# Designing a minibinder against a pentapeptide repeat-containing protein

The target was a pentapeptide repeat-containing protein, a member of a family whose five-residue repeats typically coil into a solenoid with flat faces.

Target sequence: MNINHILEQHEIWLETFCQKGSRANLCGANLRGVDLRGTNLRSADLRDADLCAADLSNANLFGANLPGANLSVANLGGTRLSNANLSGANLSGANLCCANLSDTDLSGANLSGSDLSAASLRGANLCGANLRNADLFNVDLSGANLSGADLSEANLNGTNLPEGNSCSSENV

Starting binder sequence: DIEEIVEERAELAELIIEARDDYKAARKAGNKEGAEEALEYFNKLKAELEKLNELLDEYDKKEDKKAQKQ

The predicted pose of the binder on its target:
């Protein structure tokens, strides 16, 4: 796999409104520890990619397709992930500080021990997500779906919870 | 113009991370005043970040619509 070529083609694809180049196809790719800081991966296909310990800080992943991706201990600080699909992804121990995760599908995702401080999760789907020991300090969860989420040991100080949400830390 | 907003957001996120780290360090050290100062700054920067998030989400949504019309 030539990641630089794939990313070059993706940039052309984005700049030509999908007329030239090709959408990045990184499905199942081994991207452990790679430096992707500030890259434009808008709408990229990253299904089941291995991004463990990768640096994606400040990358644009708006609308990207990442179901089942392994992002454990990745740096996603400041990453733009609005409208992305992260269903079933492994984000355990990830840094998501300042990430924009609004309207993101995080259903069934593993966010245990992750740092979500200052992230936006407005309208996010967190159904069945594992948020054990996650740091949700000052997180905006307005409109999020927390049905079945495990918030045991999470830091909810300053968190803006969805209206009518009765989610509890029952999962001690 | 859009590139300027993207760069501004990245710089802001770095400042937010620094403020959060200052907050955590002050709390670990038992420095109540330092923790309160870091928190106030953190919240101010977070409010600015949310404004930029809205702008960039609008931009990305418009770009997607242009691609669909091509």
């Amino acid at each position: 796999m030539n990641i630089n070529h794939i990313l070059e083609q993706h940039e052309i694809w984005l700049e030509t409104f999908c007329q030239k180049g090709s959408r990045a196809n990184l499905c199942g790719a081994n991207l452990r520890g790679v430096d992707l800081r500030g890259t434009n991966l808008r709408s990229a296909d990253l299904r089941d990619a291995d991004l463990c310990a990768a640096d994606l800080s400040n990358a644009n992943l708006f609308g990207a397709n990442l179901p089942g991706a392994n992002l454990s201990v990745a740096n996603l600080g400041g990453t733009r992930l609005s409208n992305a699909n992260l269903s079933g992804a492994n984000l355990s121990g990830a840094n998501l500080c300042c990430a924009n995760l609004s309207d993101t599908d995080l259903s069934g995702a593993n966010l245990s021990g992750s740092d979500l401080s200052a992230a936006s999760l407005r309208g996010a789907n967190l159904c069945g997500a594992n948020l054990r020991n996650a740091d949700l300090f000052n997180v905006d969860l307005s409109g999020a779906n927390l049905s079945g989420a495990d918030l045991s040991e999470a830091n909810l100080n300053g968190t803006n919870l969805p209206e009518g949400n009765s989610c509890s830390s029952e999962n001690v | 113009d859009i590139e300027e907003i993207v760069e501004e957001r990245a710089e802001l996120a770095e400042l937010i991370i620094e403020a959060r780290d200052d907050y955590k360090a002050a709390r670990k050290a038992g420095n109540k005043e330092g923790a309160e100062e870091a928190l106030e700054y953190f919240n101010k920067l977070k409010a600015e970040l949310e404004k930029l998030n809205e702008l960039l989400d609008e931009y990305d949504k418009k770009e997607d619509k242009k691609a669909q019309k091509q």

The site ran across the target's loops, from Phe17, past Arg42, Phe62, Arg80 and Cys98, to Phe137 and Asn138. The 70-residue binder lay over it with two helices. All structures and binding outcomes here were computed, and none was measured. Each round mutated the best design so far, called the working design, and was compared with it.

## Round 1: K24H

Computed binding went up with K24H. In helix 1, the binder's Lys24 had formed a salt bridge with target Asp135, whereas histidine made no steady target contact. Binder Ala10 also lost its packing against target Asn58, and binder Lys46 its packing against target Asn138. These losses did not explain the gain, but they suggested that the salt bridge was dispensable. His24 entered the working design.

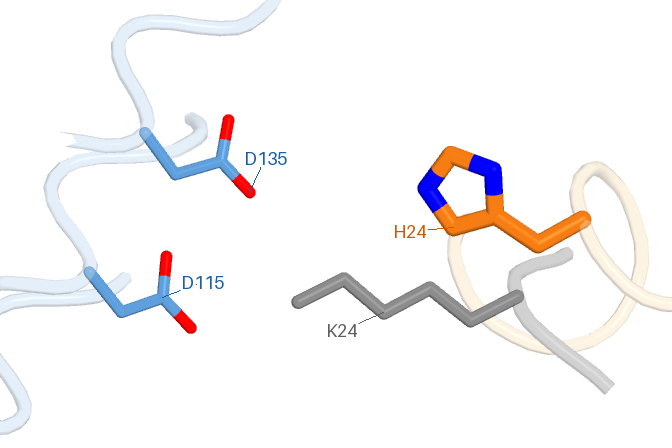
K24H near target Asp115 and Asp135, with the old side chain in gray, the new one in orange and target residues in blue. Only one of the repeated predictions is pictured each time, with dashes for its possible hydrogen bonds; some don't hold up in repeat predictions, and the text doesn't count them.

## Round 2: R9E, A13V and I16V

Together, R9E, A13V and I16V were predicted to be deleterious. In helix 1, Arg9 had hydrogen-bonded to the backbone of target Gly78 and Cys98; glutamate only grazed target Asn58, Gly78 and Arg80. Binder Val13 and Val16 kept the packing on Cys98, and Val13 also reached Gly78. Glutamate cannot donate hydrogen bonds to backbone carbonyls as arginine does, a plausible cause, although no mutation was isolated. All three were discarded.

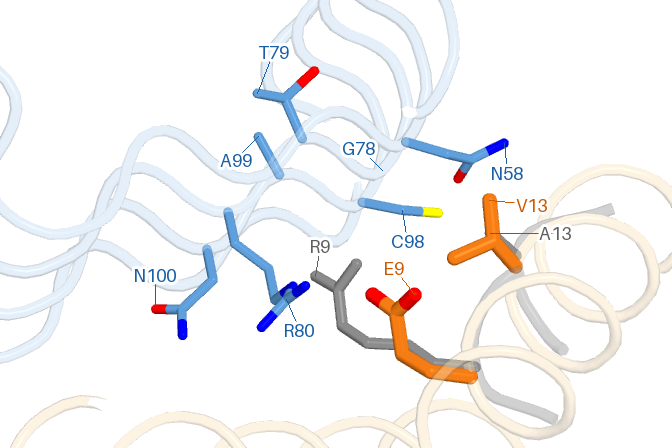
R9E and A13V beside target Asn58, Gly78, Arg80 and Cys98.

## Round 3: K46M

K46M was predicted to be neutral. Methionine in helix 2 retained the lysine's packing on target Ala118 but lost its hydrogen bond to the backbone of target Asn138. Elsewhere, binder His24 came to rest against target Phe137. Either the hydrogen bond contributed little or the new contact offset it. The working design kept Lys46.

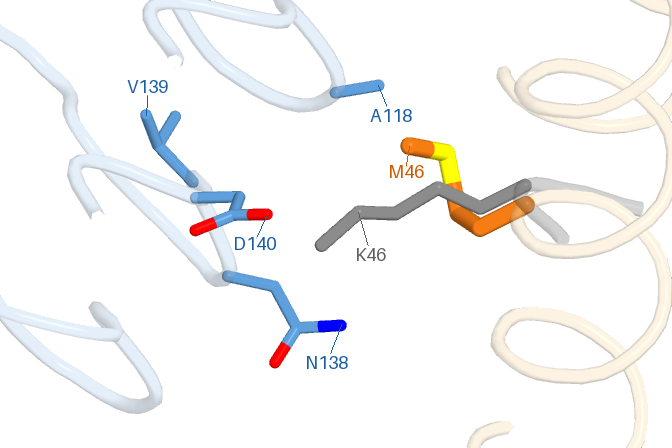
K46M beside target Ala118, Asn138, Val139 and Asp140.

## Round 4: A10V, Y23R and D57L

Computed binding went down when A10V, Y23R and D57L were combined. In helix 1, Val10 packed against target Asn58, which alanine had only brushed, and Arg23 replaced tyrosine against target Phe137. In helix 2, Asp57 had hydrogen-bonded to target Ser82, Asn100 and Ser102; leucine instead leaned on target Phe62.

Binder Glu54 gained a salt bridge with target Arg122, while the binder's C-terminal end lost packing on target Phe17 and Gln19. Putting a nonpolar side chain into a polar network may have been costly, but the cause could not be assigned. None was kept.

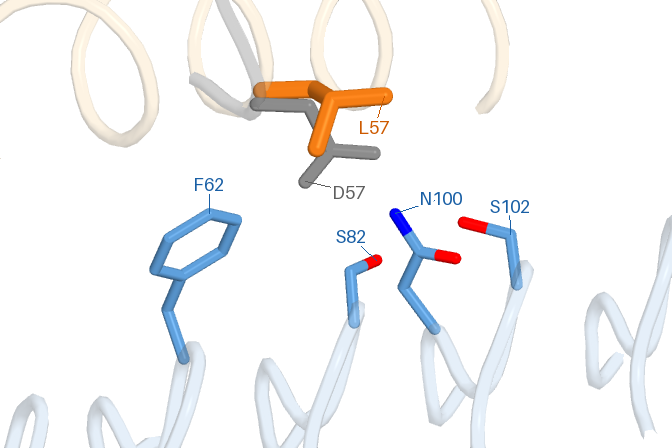
D57L among target Phe62, Ser82, Asn100 and Ser102.

## Round 5: L56K

L56K was predicted to diminish binding sharply. Leu56 in helix 2 had packed against target Arg80, and with lysine the binder could no longer be placed reliably on the target. Arginine offers leucine a partly nonpolar surface, so a positive charge here probably replaced good packing with repulsion. Leu56 stayed.

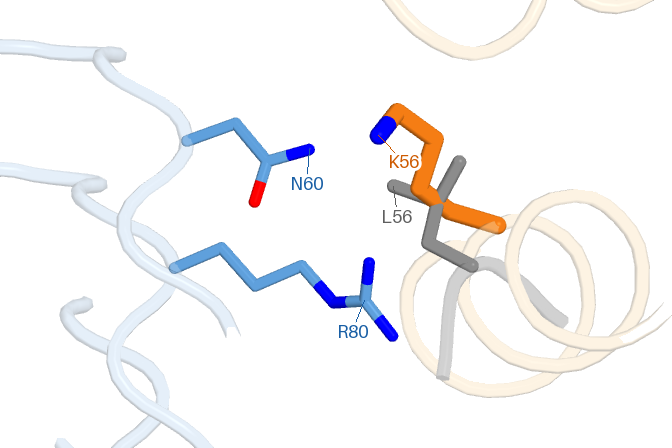
L56K beside target Asn60 and Arg80.

## Round 6: R9H, I17L and D60N

The combination of R9H, I17L and D60N was predicted to diminish binding. Binder His9 rested on target Gly78 without arginine's backbone hydrogen bonds, while Leu17 packed on target Cys97 as isoleucine had. In helix 2, Asn60 preserved the aspartate's packing on target Arg42 and Phe62 and its hydrogen bond to the target's own Asn60. Being uncharged, it lost the salt bridges to target Arg42 and Arg80. The changes at either 9 or 60 could have mattered, and the set was dropped.

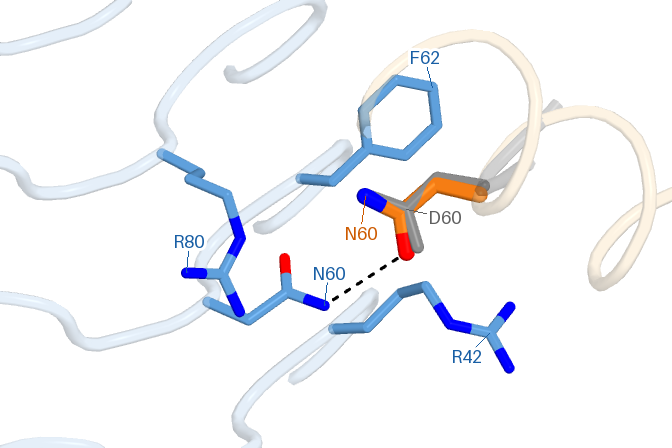
D60N among target Arg42, Asn60, Phe62 and Arg80.

## Round 7: R9I, N53D and A67L

With R9I, N53D and A67L, computed binding went down steeply. Binder Ile9 scarcely reached target Gly78 and lacked the arginine's hydrogen bonds. Asp53 in helix 2 packed on target Asn100, as asparagine had. Near that helix's end, Leu67 extended alanine's contact with target Phe17 to Trp13, Leu14 and Cys18.

Meanwhile, binder Asp64 lost its salt bridge to target Arg42, and binder Gln70 its packing on target Gln19. The bulkier leucine may have displaced this end, though losing Arg9 or adding a charge at 53 could also have been responsible. The working design was unchanged.

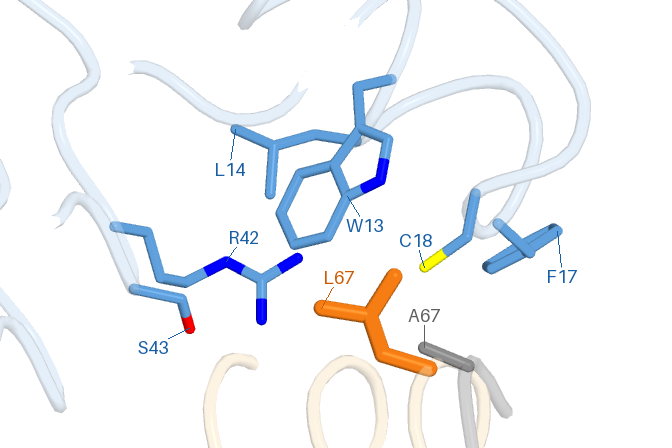
A67L beside target Trp13, Leu14, Phe17 and Cys18.

## Round 8: D57Q

D57Q alone was predicted to be deleterious. Glutamine kept a hydrogen bond to target Ser102 and packed on Ser82, but lost the aspartate's hydrogen bonds to Ser82 and Asn100. Polarity alone was apparently insufficient: a short carboxylate seemed to fit these clustered donors better than a longer amide, or the leucine of round 4. Asp57 was retained.

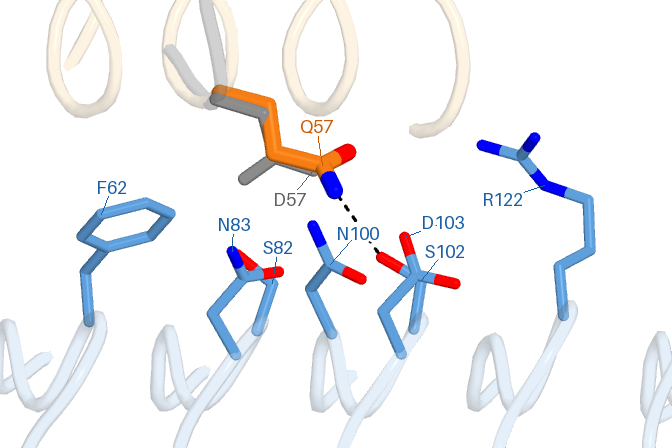
D57Q beside target Phe62, Ser82, Asn100 and Ser102.

## Round 9: I17V, E63M and K69L

I17V, E63M and K69L were jointly predicted to boost binding. In helix 1, the smaller Val17 made only faint contact with target Cys97, where isoleucine had packed. In helix 2, Glu63 had lain against target Arg42, whereas Met63 packed on target Phe17. Neither lysine nor leucine at 69 touched the target steadily. Methionine's flexible, nonpolar chain suits an aromatic ring, making it a plausible but unproven source of the gain. All three joined the working design.

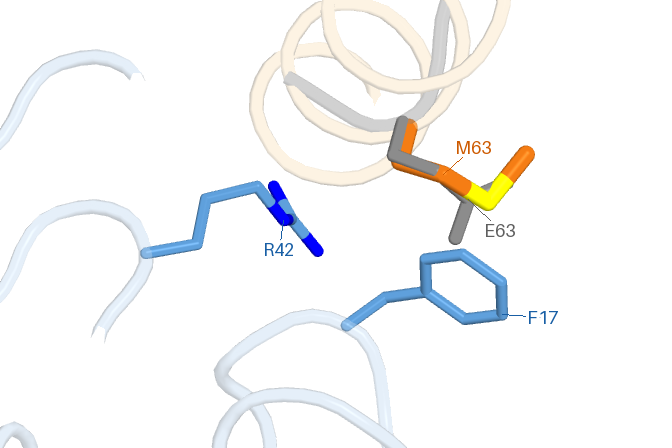
E63M near target Phe17 and Arg42.

## Round 10: D64S

D64S left computed binding about level. Serine in helix 2 gave up the aspartate's salt bridge to target Arg42 and only skimmed Arg42 and Phe62. Binder Met63 gained packing on Arg42, and binder Asp60 still offered a nearby negative charge, which may have softened the loss. The working design kept Asp64.

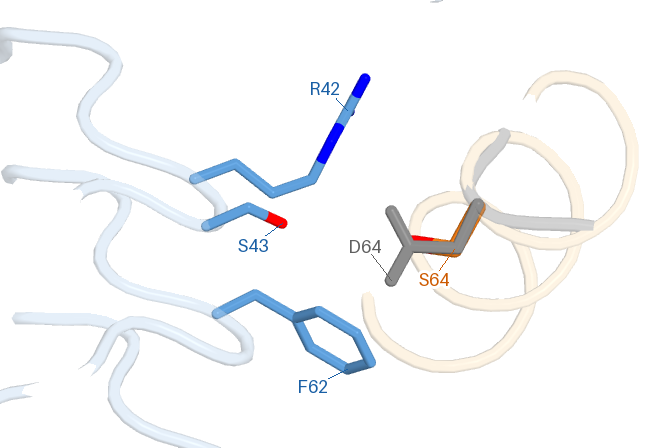
D64S near target Arg42, Ser43 and Phe62.

## Round 11: L56R

L56R was predicted to be strongly deleterious. Like leucine, the new arginine packed on target Arg80, but it brought a positive charge close to that residue, and binder Arg9 now sat close to the same charge. Together with L56K, this pointed to electrostatic repulsion that packing could not overcome. The mutation was rejected.

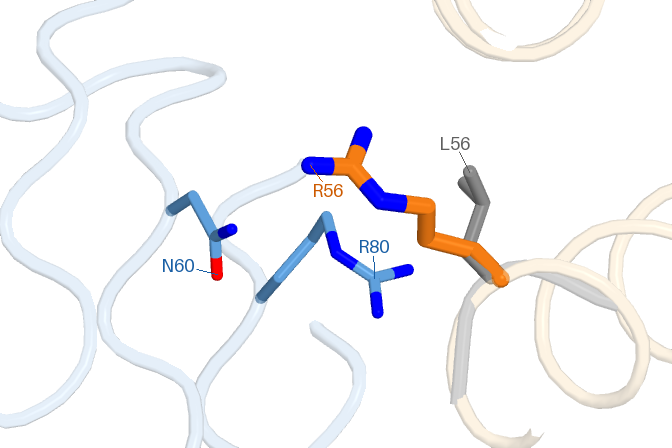
L56R next to target Asn60 and Arg80.

## Round 12: K46M

On the updated working design, K46M again made no clear difference to computed binding. Methionine kept the packing on target Ala118 and lost the hydrogen bond to the Asn138 backbone. No compensating contact appeared this time, suggesting that the bond contributed little. Lys46 remained.

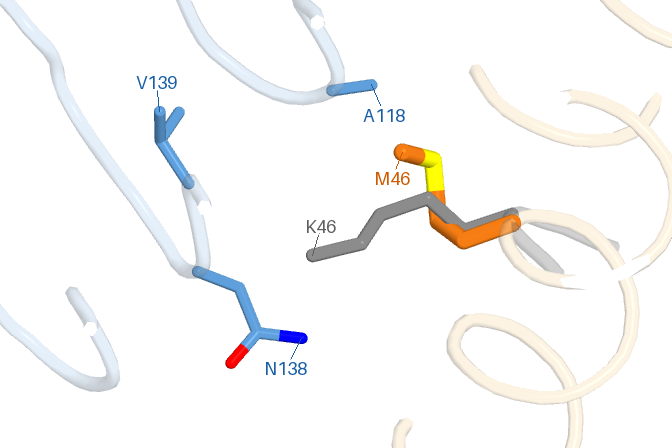
K46M beside target Ala118, Asn138 and Val139.

## Round 13: L49Y

The predicted effect of L49Y was neutral. Tyrosine in helix 2 preserved leucine's packing on target Cys98 and added a hydrogen bond to its backbone. Binder Arg9 lost its own bond to that backbone, so one donor appeared simply to replace another. Leu49 was kept.

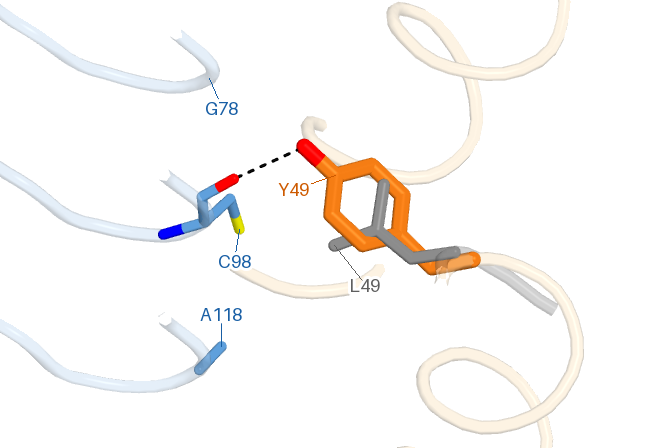
L49Y near target Gly78, Cys98 and Ala118.

## Round 14: L49F, D60S and Q70H

Computed binding held roughly steady with L49F, D60S and Q70H. Binder Phe49 packed on target Cys98, like leucine. Ser60 lost the aspartate's salt bridges, its packing on target Arg42 and its hydrogen bond to target Asn60, but stayed against Phe62 and hydrogen-bonded to Arg80. In the binder's terminal loop, His70 kept glutamine's packing on target Phe17 and Gln19 without the hydrogen bond to Gln19. Binder Lys46 also slipped off target Ala118.

A charge at 60 was thus not essential in this combination, though gains and losses may have cancelled. None was carried forward.

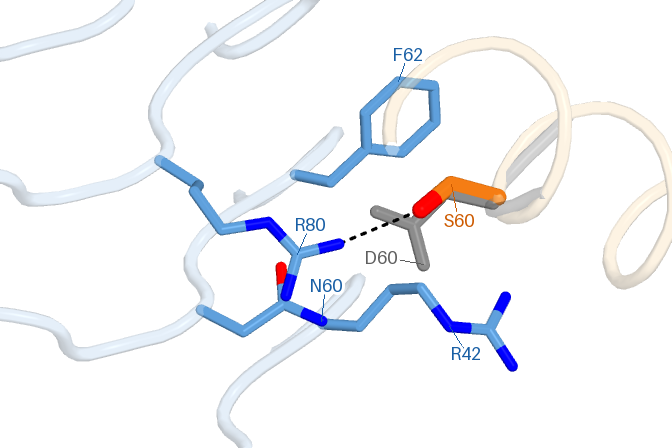
D60S among target Arg42, Asn60, Phe62 and Arg80.

## Round 15: L49K, N53Q and D60L

L49K, N53Q and D60L sent computed binding far down. No dependable bound arrangement emerged, so their contacts could not be read. Lys49 put a charge where leucine had packed on target Cys98, and Gln53 lengthened the side chain that had rested on target Asn100. Leu60 could offer neither salt bridges nor side-chain hydrogen bonds to target Arg42, Asn60 and Arg80. Any of these might have disrupted helix 2's fit, and all were discarded.

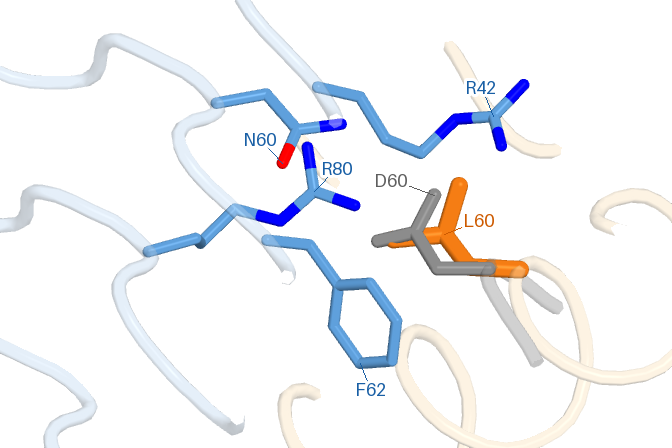
D60L laid onto the earlier design's pose, with target Arg42, Asn60, Phe62 and Arg80.

## Round 16: A67S

A67S was predicted to leave binding essentially unchanged. Serine near the end of helix 2 packed on target Phe17 just as alanine had, suggesting that a small side chain sufficed with or without a hydroxyl. Ala67 stayed.

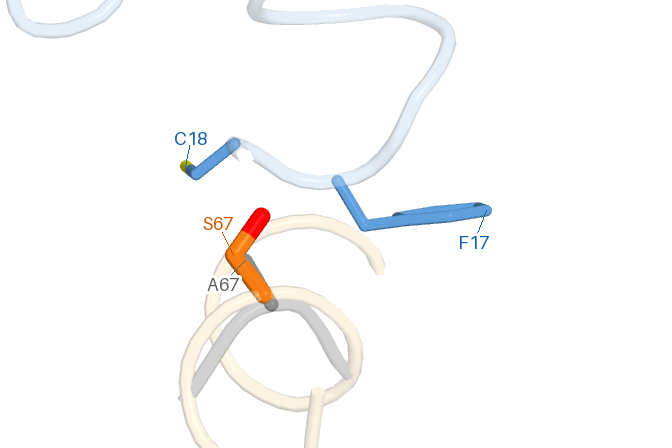
A67S beside target Phe17 and Cys18.

## The final design and what the target wants

The best design overall came from round 9 and carried I17V, K24H, E63M and K69L. Its interface was modelled with confidence, and its predicted binding exceeded the starting design's.

Final binder sequence: DIEEIVEERAELAELIVEARDDYHAARKAGNKEGAEEALEYFNKLKAELEKLNELLDEYDKKMDKKAQLQ

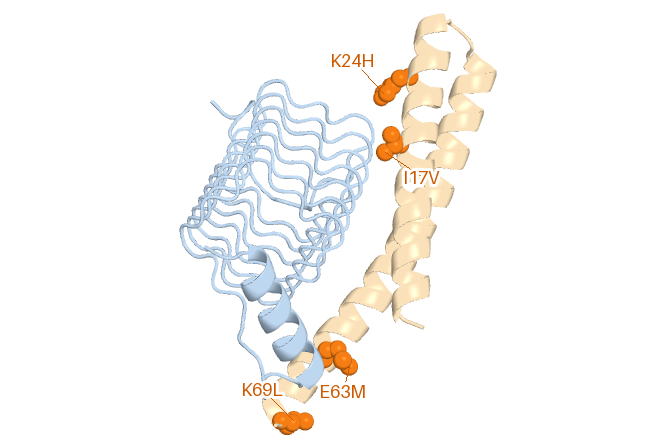
The final complex, with the target in pale blue, the binder in pale orange and the side chains that differ from the start as orange spheres.

The predictions most clearly favored nonpolar leucine at binder position 56, against target Arg80, and a short carboxylate at 57, among target Ser82, Asn100 and Ser102. They also supported arginine at 9, reaching the target backbone at Gly78 and Cys98, although it was only ever replaced alongside other mutations. At 60, aspartate paired with target Arg42 and Arg80, while serine was tolerated in one combination.

Around this center, the modelled interface used packing. Target Cys98 met binder Ala13, Ile16 and Leu49, and aromatic residues were tolerated at 49. Target Phe17 met binder Met63 and a small residue at 67. At the other end, binder Arg20, Tyr23, Phe42 and Asn43 engaged the region around target Asp115, Phe137 and Asn138, though none was tested alone. The polar contacts of binder residues 24, 46 and 64 appeared dispensable.

Above all, the predictions argued against a positive charge at binder position 56, followed by a longer or nonpolar side chain at 57. Less certainly, they disfavored removing Arg9, placing lysine at 49 or leucine at 60, and adding bulk at 67.